Engineer: The target is a bacterial VOC family protein: MMVKGVEHIAICAEDVPSLMAWYQRIFHLELVKESQEGPFLLRFPDGFLIEFLETSGDIPPVPRDREKGLRHIALSVLDLEEMVGILKKEGVEVVDDFKTVPNGTKLFLFRDIEGNLIQLVERKILSGSAMPD

The starting minibinder is: MKRRFLDKEIVEKIKSILKENGVDEPLMKREKGKSYFFLNGDIIVAVIIISDGVAEIRILDDDLSEKIEKVIKLLEELIR

The two are predicted to dock like this:
Amino acid sequence: MMVKGVEHIAICAEDVPSLMAWYQRIFHLELVKESQEGPFLLRFPDGFLIEFLETSGDIPPVPRDREKGLRHIALSVLDLEEMVGILKKEGVEVVDDFKTVPNGTKLFLFRDIEGNLIQLVERKILSGSAMPD
Amino acid sequence: MKRRFLDKEIVEKIKSILKENGVDEPLMKREKGKSYFFLNGDIIVAVIIISDGVAEIRILDDDLSEKIEKVIKLLEELIR
């Protein structure tokens, strides 16, 4: 196996301090202090990293829907209904409201404070669930 | 709060206050300035951005510690 997985995602932001603080507060992420020059990182519980970079110039439009390119980041959550309540209280822009699809998967699509599309996913656990003993 | 046209004395005073309160290493250096994050535990709660004669203080979380709140008020009075 030559690829071990996705190591990180990077977001270019107009306001890195605000966006980092927002992600850390909303998703309870660990601040990773690498150096004063970067990389500027938050860590998810499974070790996955999100990196924040200052934008270098003209601000490209955020994706409206199915424009060419990367569209969104999908994050796995344990309790989507609770998370949706938190996000709605924060006043985020809801793009595709909470729903449960036929296979039991729960979905929510919204924009962060800089307009990036973020999807939250709670997949139904069909097999391989850890049983408490 | 934002202030333009800081002179060198005010910038050095800001840095001295940050150092005296354990905020003397910037978490983020930018091409023309530095961002110093105030942490309550490991949580980012505020930032002071010092760049090219400009200082800006932003509150990023409402849950400031008493110590951080005092430092921020001191900085705000300095750059008023």
């Amino acid at each position: 196996m030559m690829v071990k997985g996705v190591e990180h995602i990077a977001i270019c932001a107009e306001d890195v301090p605000s966006l980092m603080a927002w992600y850390q507060r909303i998703f309870h992420l660990e601040l990773v202090k690498e150096s004063q020059e970067g990389p500027f990182l938050l860590r998810f519980p499974d070790g996955f990293l999100i990196e924040f970079l200052e934008t270098s110039g003209d601000i490209p439009p955020v994706p409206r829907d199915r424009e060419k390119g990367l569209r969104h980041i999908a994050l796995s959550v344990l309790d989507l209904e609770e998370m949706v309540g938190i996000l709605k209280k924060e006043g985020v822009e809801v793009v595709d409201d909470f729903k449960t699809v036929p296979n039991g998967t729960k979905l929510f699509l919204f924009r962060d404070i800089e307009g990036n599309l973020i999807q939250l996913v709670e997949r139904k656990i069909l097999s391989g669930s850890a049983m408490p003993d | 709060m934002k202030r333009r046209f800081l002179d060198k004395e005010i910038v050095e005073k800001i840095k001295s206050i940050l150092k005296e309160n354990g905020v003397d290493e910037p978490l983020m250096k930018r091409e023309k300035g530095k961002s110093y994050f105030f942490l309550n535990g490991d949580i980012i709660v505020a930032v002071i951005i010092i760049s090219d004669g400009v200082a800006e203080i932003r509150i990023l979380d409402d849950d400031l510690s008493e110590k951080i709140e005092k430092v921020i008020k001191l900085l705000e009075e300095l750059i008023r």

Analyst: All structures and outcomes here are a model's predictions, plausible but not verified by measurement.

Engineer: The first round gives the binder asparagine in place of Glu31, on its first strand, and alanine in place of Gly41, in a loop. Neither original residue has a steady target contact. Is that beneficial, detrimental or neutral?

Analyst: Beneficial, by prediction, so this becomes the baseline. The binder repositions, with Asn31 hydrogen-bonding to the backbone of target Gly38 and resting against Phe40. Binder Lys29 gains bonds to the target backbone, while Ala41 only grazes the target. The added bonds probably help, though neither mutation can be credited alone.

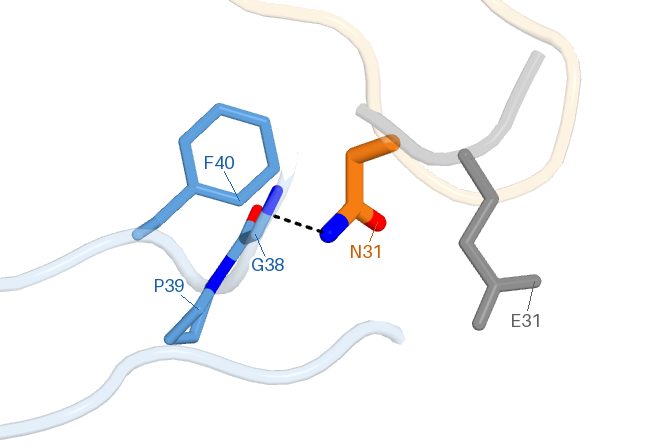
Asparagine in place of Glu31 near target Gly38, Pro39 and Phe40, with the old side chain gray, the new one orange and target residues blue. These views use one predicted model apiece and draw its polar contacts as dashes; the text counts only contacts that most of the models share.

Engineer: How does isoleucine in place of Lys29 fare? The lysine bonds to the backbone of target Ser35 and Pro39 and lies against Gln36 and Phe40.

Analyst: It is predicted to fare worse. Ile29 touches only target Gln36, the pose moves, and binder Arg30 loses its backbone pairing with the target. A branched hydrocarbon presumably cannot replace lysine's long reach and hydrogen-bonding tip.

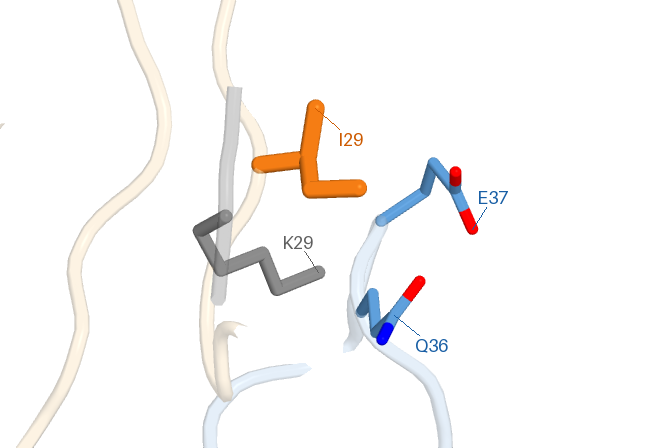
Isoleucine in place of Lys29, with target Gln36 and Glu37.

Engineer: Loop residue Asp42 makes a backbone hydrogen bond to target Gln24. Does glutamate in its place enhance affinity?

Analyst: No, predicted affinity is comparable, and the baseline stays. Glu42 keeps the charge but only brushes that glutamine, suggesting this particular bond is dispensable.

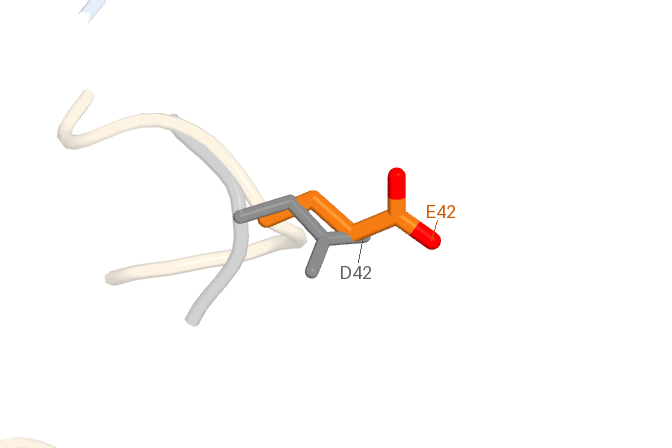
Glutamate in place of Asp42, with no target residue near enough to draw.

Engineer: Take lysine in place of Arg30 and arginine in place of Ile44. Arg30 pairs with the backbone of target Gln36 and Gly38 and touches Glu37. Ile44, in the loop, contacts target Ala21, Gln24 and Leu31, with a backbone bond to Gln24. Which label fits?

Analyst: Detrimental, in the model. Lys30 preserves those contacts, but Arg44 keeps little of the isoleucine's hold. The likelier cause is putting a charged residue on a largely nonpolar patch, though it isn't tested separately.

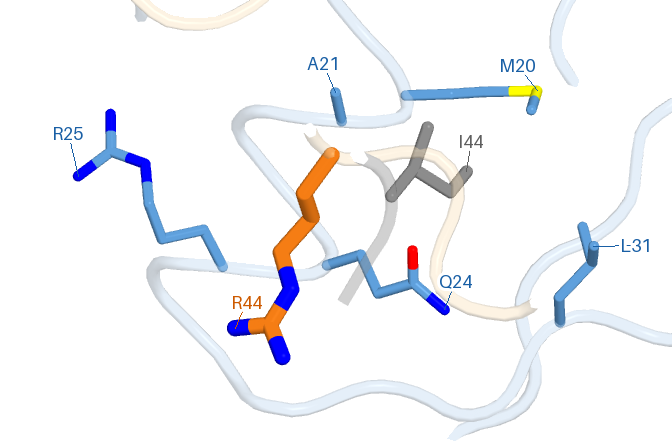
Arginine in place of Ile44, with target Ala21, Gln24 and Leu31.

Engineer: How about serine in place of Met28, which grazes target Gln36, with tryptophan in place of Val47, which sits against target Pro17 from the third strand?

Analyst: The pair is predicted to fare far worse. Both residues touch the same partners, but the binder shifts and its Lys29 loses its bonds to the target backbone. Tryptophan may be too bulky here, although the serine could also contribute.

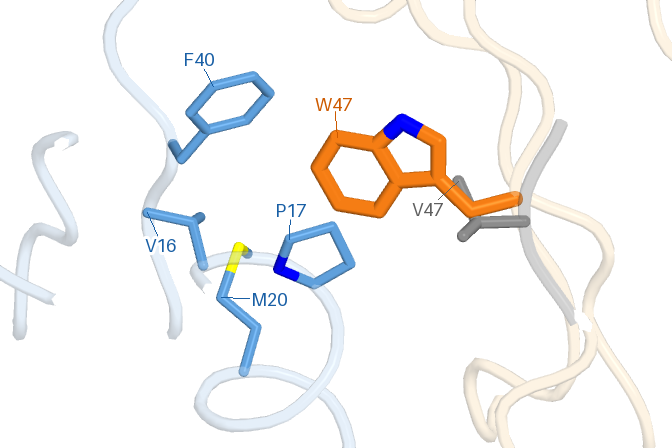
Tryptophan in place of Val47, with target Val16, Pro17, Met20 and Phe40.

Engineer: Loop residue Ile43 hardly reaches target Gln24 and Arg25. Does arginine in its place raise affinity?

Analyst: Yes, the prediction improves, making this the baseline. Arg43 lies against target Arg25 despite their like charges. Arginines can stack their flat ends, so the added contact may outweigh the repulsion.

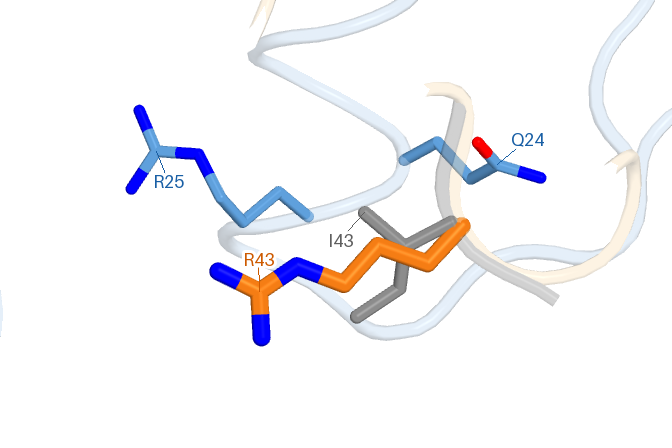
Arginine in place of Ile43, with target Gln24 and Arg25.

Engineer: Next come asparagine in place of Lys29, tryptophan in place of Tyr36 and phenylalanine in place of Leu60. Lys29 has its bonds to the target backbone, Tyr36 on the second strand meets target Pro17 and Phe40, and loop residue Leu60 covers target Pro17, Ser18 and Ala21. Your label?

Analyst: Strongly detrimental, as predicted. Phe60 retains the leucine's partners, but Asn29 only skims target Phe40, Trp36 finds no steady contact, and the pose changes. Asparagine is probably too short, and tryptophan may fit poorly.

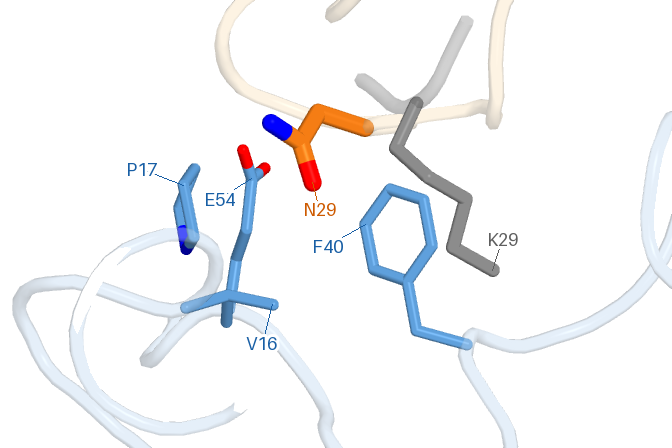
Asparagine in place of Lys29, with target Val16, Pro17, Phe40 and Glu54.

Engineer: Ala41 now makes a backbone bond to target Gln24, and Arg43 leans on target Arg25. How does the binder fare with leucine in place of Ala41 and methionine in place of Arg43?

Analyst: Worse, the model says. Both contacts survive, though binder Arg30 loses its bond to target Gly38. Crowding by leucine or loss of arginine stacking could be responsible, but the contacts don't settle it.

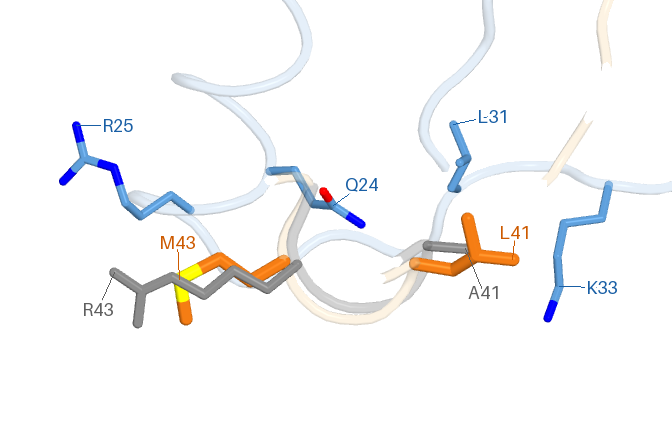
Leucine in place of Ala41 and methionine in place of Arg43, with target Gln24, Arg25, Leu31 and Lys33.

Engineer: Is affinity enhanced by alanine in place of Met28, which skims target Gln36, plus tryptophan in place of Tyr36, which meets target Pro17 and Phe40?

Analyst: No, predicted affinity is greatly diminished. Ala28 makes only glancing contact, Trp36 again has no steady partner, and the binder moves. The recurrence casts suspicion on tryptophan's larger ring without isolating it.

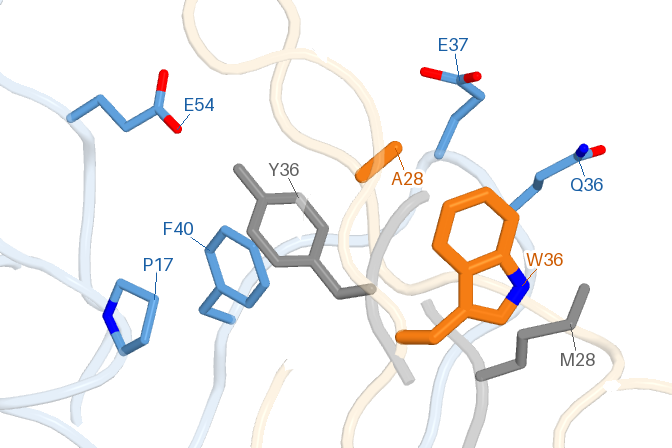
Alanine in place of Met28 and tryptophan in place of Tyr36, with target Pro17, Gln36 and Phe40.

Engineer: Consider isoleucine in place of Lys29, with serine in place of both Asp42 and Asp61. Lys29 bonds to the target backbone, Asp42 bonds to target Gln24 and now forms a salt bridge with Lys33, and Asp61 grazes target Arg25. Beneficial, detrimental or neutral?

Analyst: Heavily detrimental, by prediction. Ser42 keeps the backbone bond without the salt bridge, and Ser61 stays peripheral. Ile29 again touches only target Gln36, and binder Arg30 comes unpaired as the pose shifts. Isoleucine hurt on its own, so it likely explains part of this.

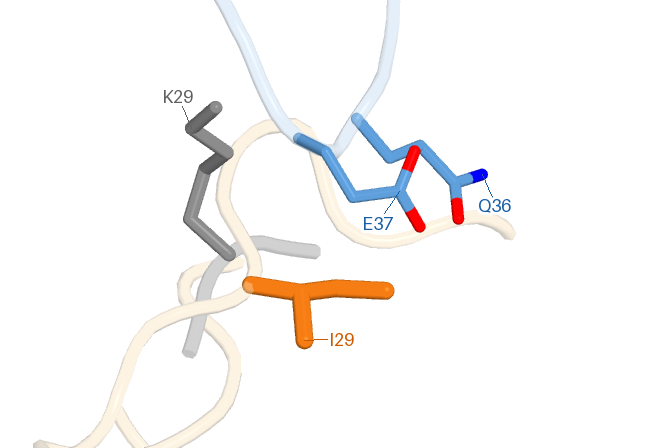
Isoleucine in place of Lys29, with target Gln36 and Glu37.

Engineer: This round has serine in place of Met1, alanine in place of Leu27 and asparagine in place of Asp42. Met1 has no steady contact, Leu27 on the first strand touches target Leu31 and Lys33, and Asp42 engages target Gln24 and Lys33. How does it fare?

Analyst: Better in the prediction, so all three enter the baseline. Ser1 has no steady partner, Ala27 keeps only target Lys33, and Asn42 retains the backbone bond but loses the salt bridge. The contacts don't explain the gain, though the lost ones appear expendable.

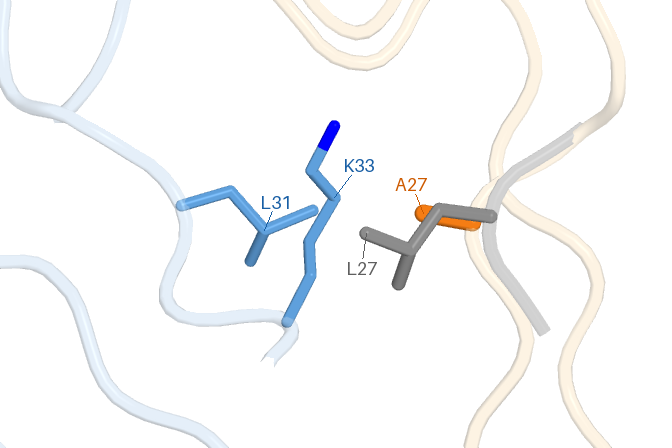
Alanine in place of Leu27, with target Leu31 and Lys33.

Engineer: Asn31 bonds to the backbone of target Gly38 and rests on Phe40. Does leucine in its place improve affinity?

Analyst: No, computed affinity falls. Leu31 still touches target Phe40, but its side chain cannot hydrogen-bond. Since the two residues are similar in size, the asparagine's polar amide probably matters.

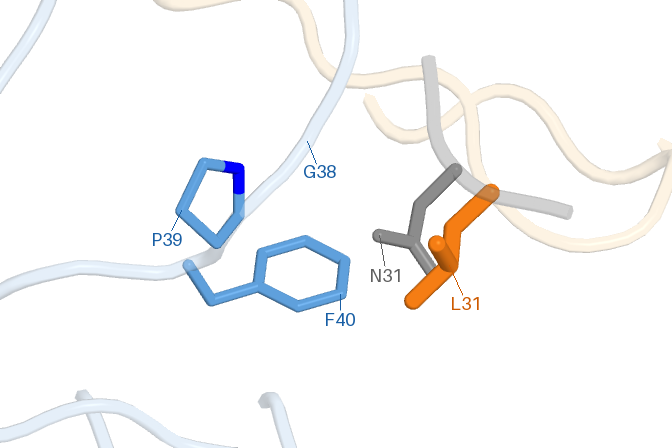
Leucine in place of Asn31, with target Gly38, Pro39 and Phe40.

Engineer: Now take isoleucine in place of Tyr36, tyrosine in place of Arg43 and leucine in place of Val47. Tyr36 meets target Pro17 and Phe40, Arg43 leans on target Arg25, and Val47 now just brushes target Pro17. Which label applies?

Analyst: Severely detrimental, in the model. Ile36 keeps both partners, Tyr43 hydrogen-bonds to target Arg25, and Leu47 reaches target Pro17 and Ala21. Elsewhere, however, binder Lys29 and Asn31 lose their bonds to target Pro39 and Gly38. The local gains may come at the expense of the first strand's fit.

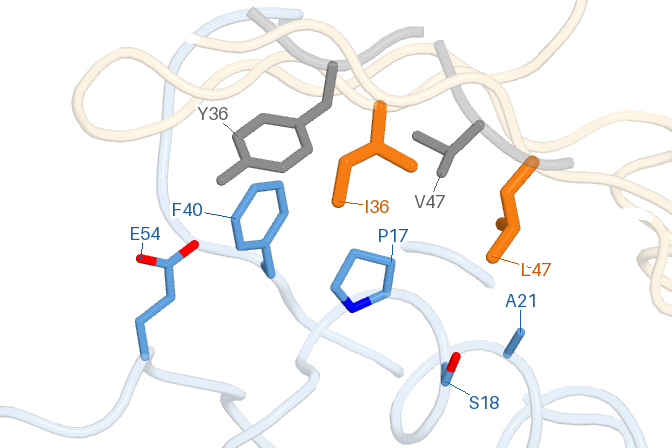
Isoleucine in place of Tyr36 and leucine in place of Val47, with target Pro17, Ala21 and Phe40.

Engineer: How does arginine in place of Lys29 fare alongside methionine in place of Leu60? The lysine bonds to target Ser35 and Pro39 and touches Phe40, while the leucine covers target Pro17, Ser18 and Ala21.

Analyst: It is expected to fare worse. Met60 keeps the same partners, while Arg29 bonds to the backbone of target Val32 and Ser35, giving up Pro39. Positive charge alone may not suffice here, though the flexible methionine could share the blame.

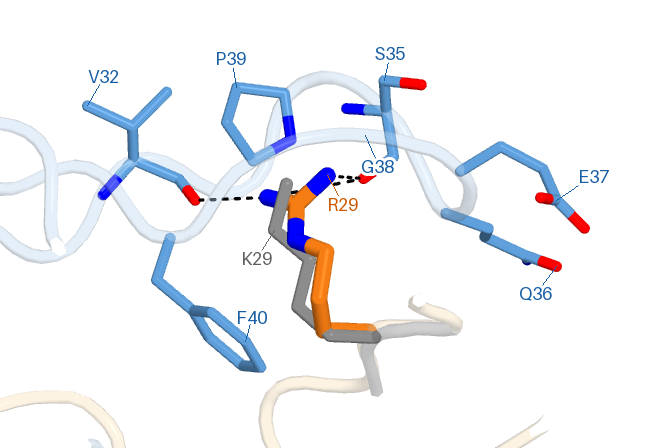
Arginine in place of Lys29, with target Val32, Ser35, Pro39 and Phe40.

Engineer: On this baseline, does isoleucine in place of Lys29 alone enhance affinity? The lysine still holds target Ser35, Pro39 and Phe40.

Analyst: No, predicted affinity drops sharply. Ile29 has no steady contact, the binder shifts, and its Arg30 lets go of target Gln36 and Glu37. The lysine seems to keep the whole strand aligned.

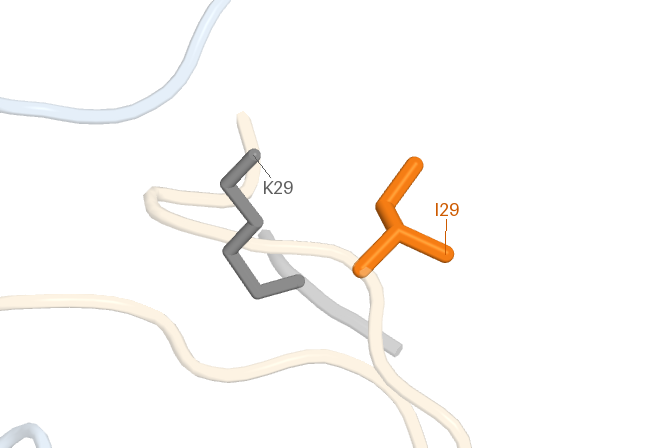
Isoleucine in place of Lys29, with no target residue near enough to draw.

Engineer: What label goes to tyrosine in place of Ala41, whose backbone bonds to target Gln24?

Analyst: Detrimental, by prediction. Tyr41 makes no steady contact, and binder Lys29, Arg30 and Asn31 each lose hydrogen bonding to the target. A bulky residue in this loop probably disturbs how the binder sits.

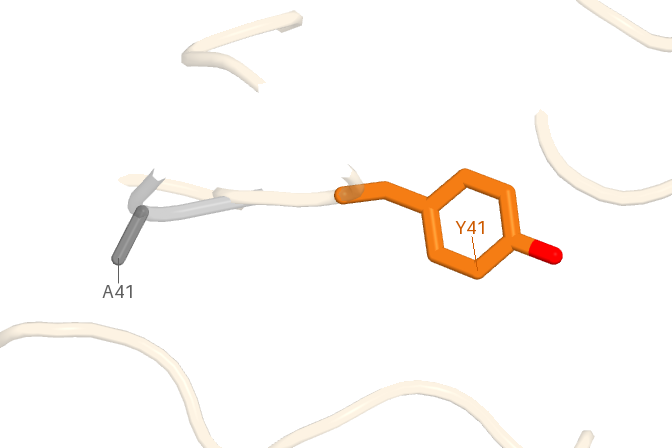
Tyrosine in place of Ala41, with no target residue near enough to draw.

Engineer: Met28 only grazes target Gln36. How does glutamate in its place fare?

Analyst: About equally in the model, so the baseline stands. Glu28 sits more firmly against that glutamine, while binder Lys34 loses its salt bridge to target Glu54. Those effects may cancel, or both may matter little.

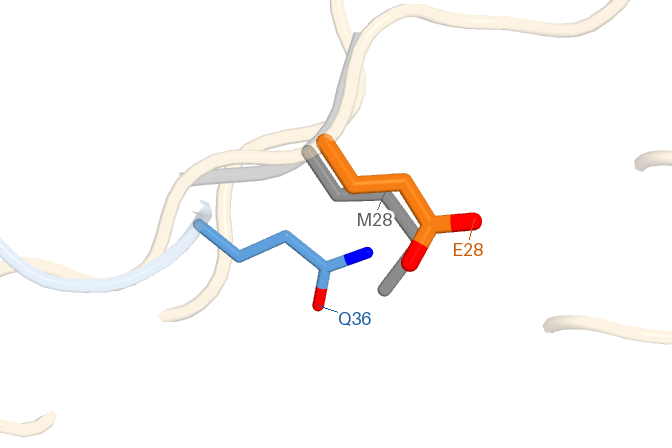
Glutamate in place of Met28, with target Gln36.

Engineer: Is affinity enhanced by arginine in place of Ala27, valine in place of Asn31 and methionine in place of Ala41? The originals touch target Lys33, Gly38 and Phe40, and Gln24, respectively.

Analyst: No, it is predicted to be much diminished. Arg27 contacts target Leu31 instead of Lys33, possibly repelled by the lysine. Val31 loses the hydrogen bond, Met41 has no steady contact, and binder Arg43 leaves target Arg25. This fits the earlier results at positions 31 and 41, without singling out one mutation.

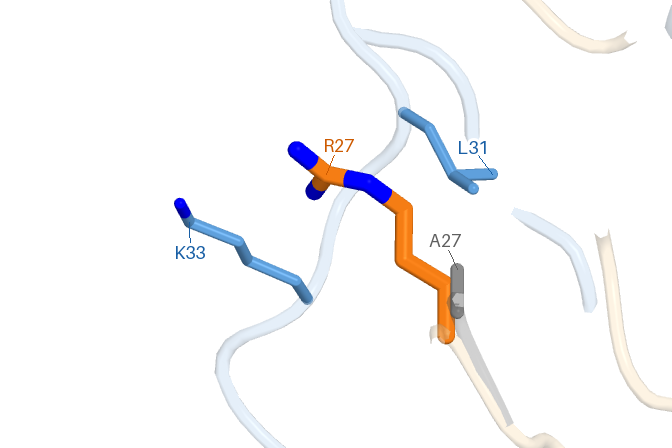
Arginine in place of Ala27, with target Leu31 and Lys33.

Engineer: Which design is best overall?

Analyst: The baseline carrying Ser1, Ala27, Asn31, Ala41, Asn42 and Arg43. It is predicted to be far better than the start, with a confidently modelled interface. Its sequence is: SKRRFLDKEIVEKIKSILKENGVDEPAMKRNKGKSYFFLNANRIVAVIIISDGVAEIRILDDDLSEKIEKVIKLLEELIR

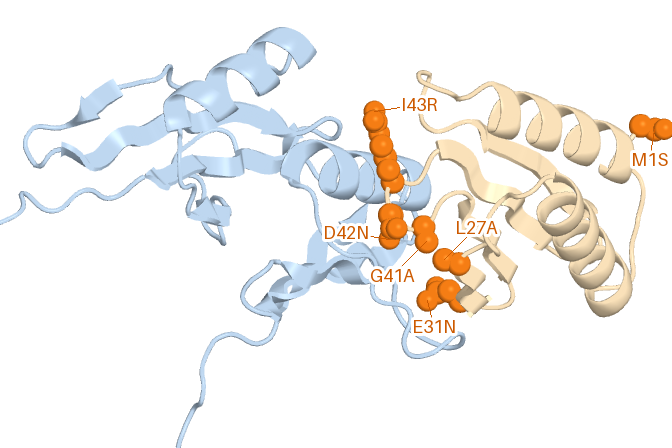
The final complex, with the target pale blue, the binder pale orange and side chains that differ from the start as orange spheres.

Engineer: What does this target want from a binder?

Analyst: The predictions favor a strand hydrogen-bonded to the target loop from Ser35 to Phe40. That calls for lysine at binder position 29, backbone pairing at 30 and a polar side chain like asparagine at 31. Hydrophobic replacements at 29 and 31 consistently score worse.

They also favor nonpolar cover for the target helix around Pro17 and Ala21, supplied by binder Tyr36, Phe38, Ile44 and Leu60. Phe38 is never varied and the others change only in combinations, so their exact requirements are less certain. Beside target Gln24 and Arg25, the binder does best with a small residue at 41 and arginine at 43. Binder Lys34 and Arg58 add salt bridges to target Glu54 and Asp15, though their worth is untested, and positions 28 and 42 tolerate some change.

The predictions argue against bulk at 41 and, more tentatively, tryptophan at 36 or 47 and charge at 44. Above all, they disfavor gaining local contacts at the cost of the first strand's hydrogen bonds.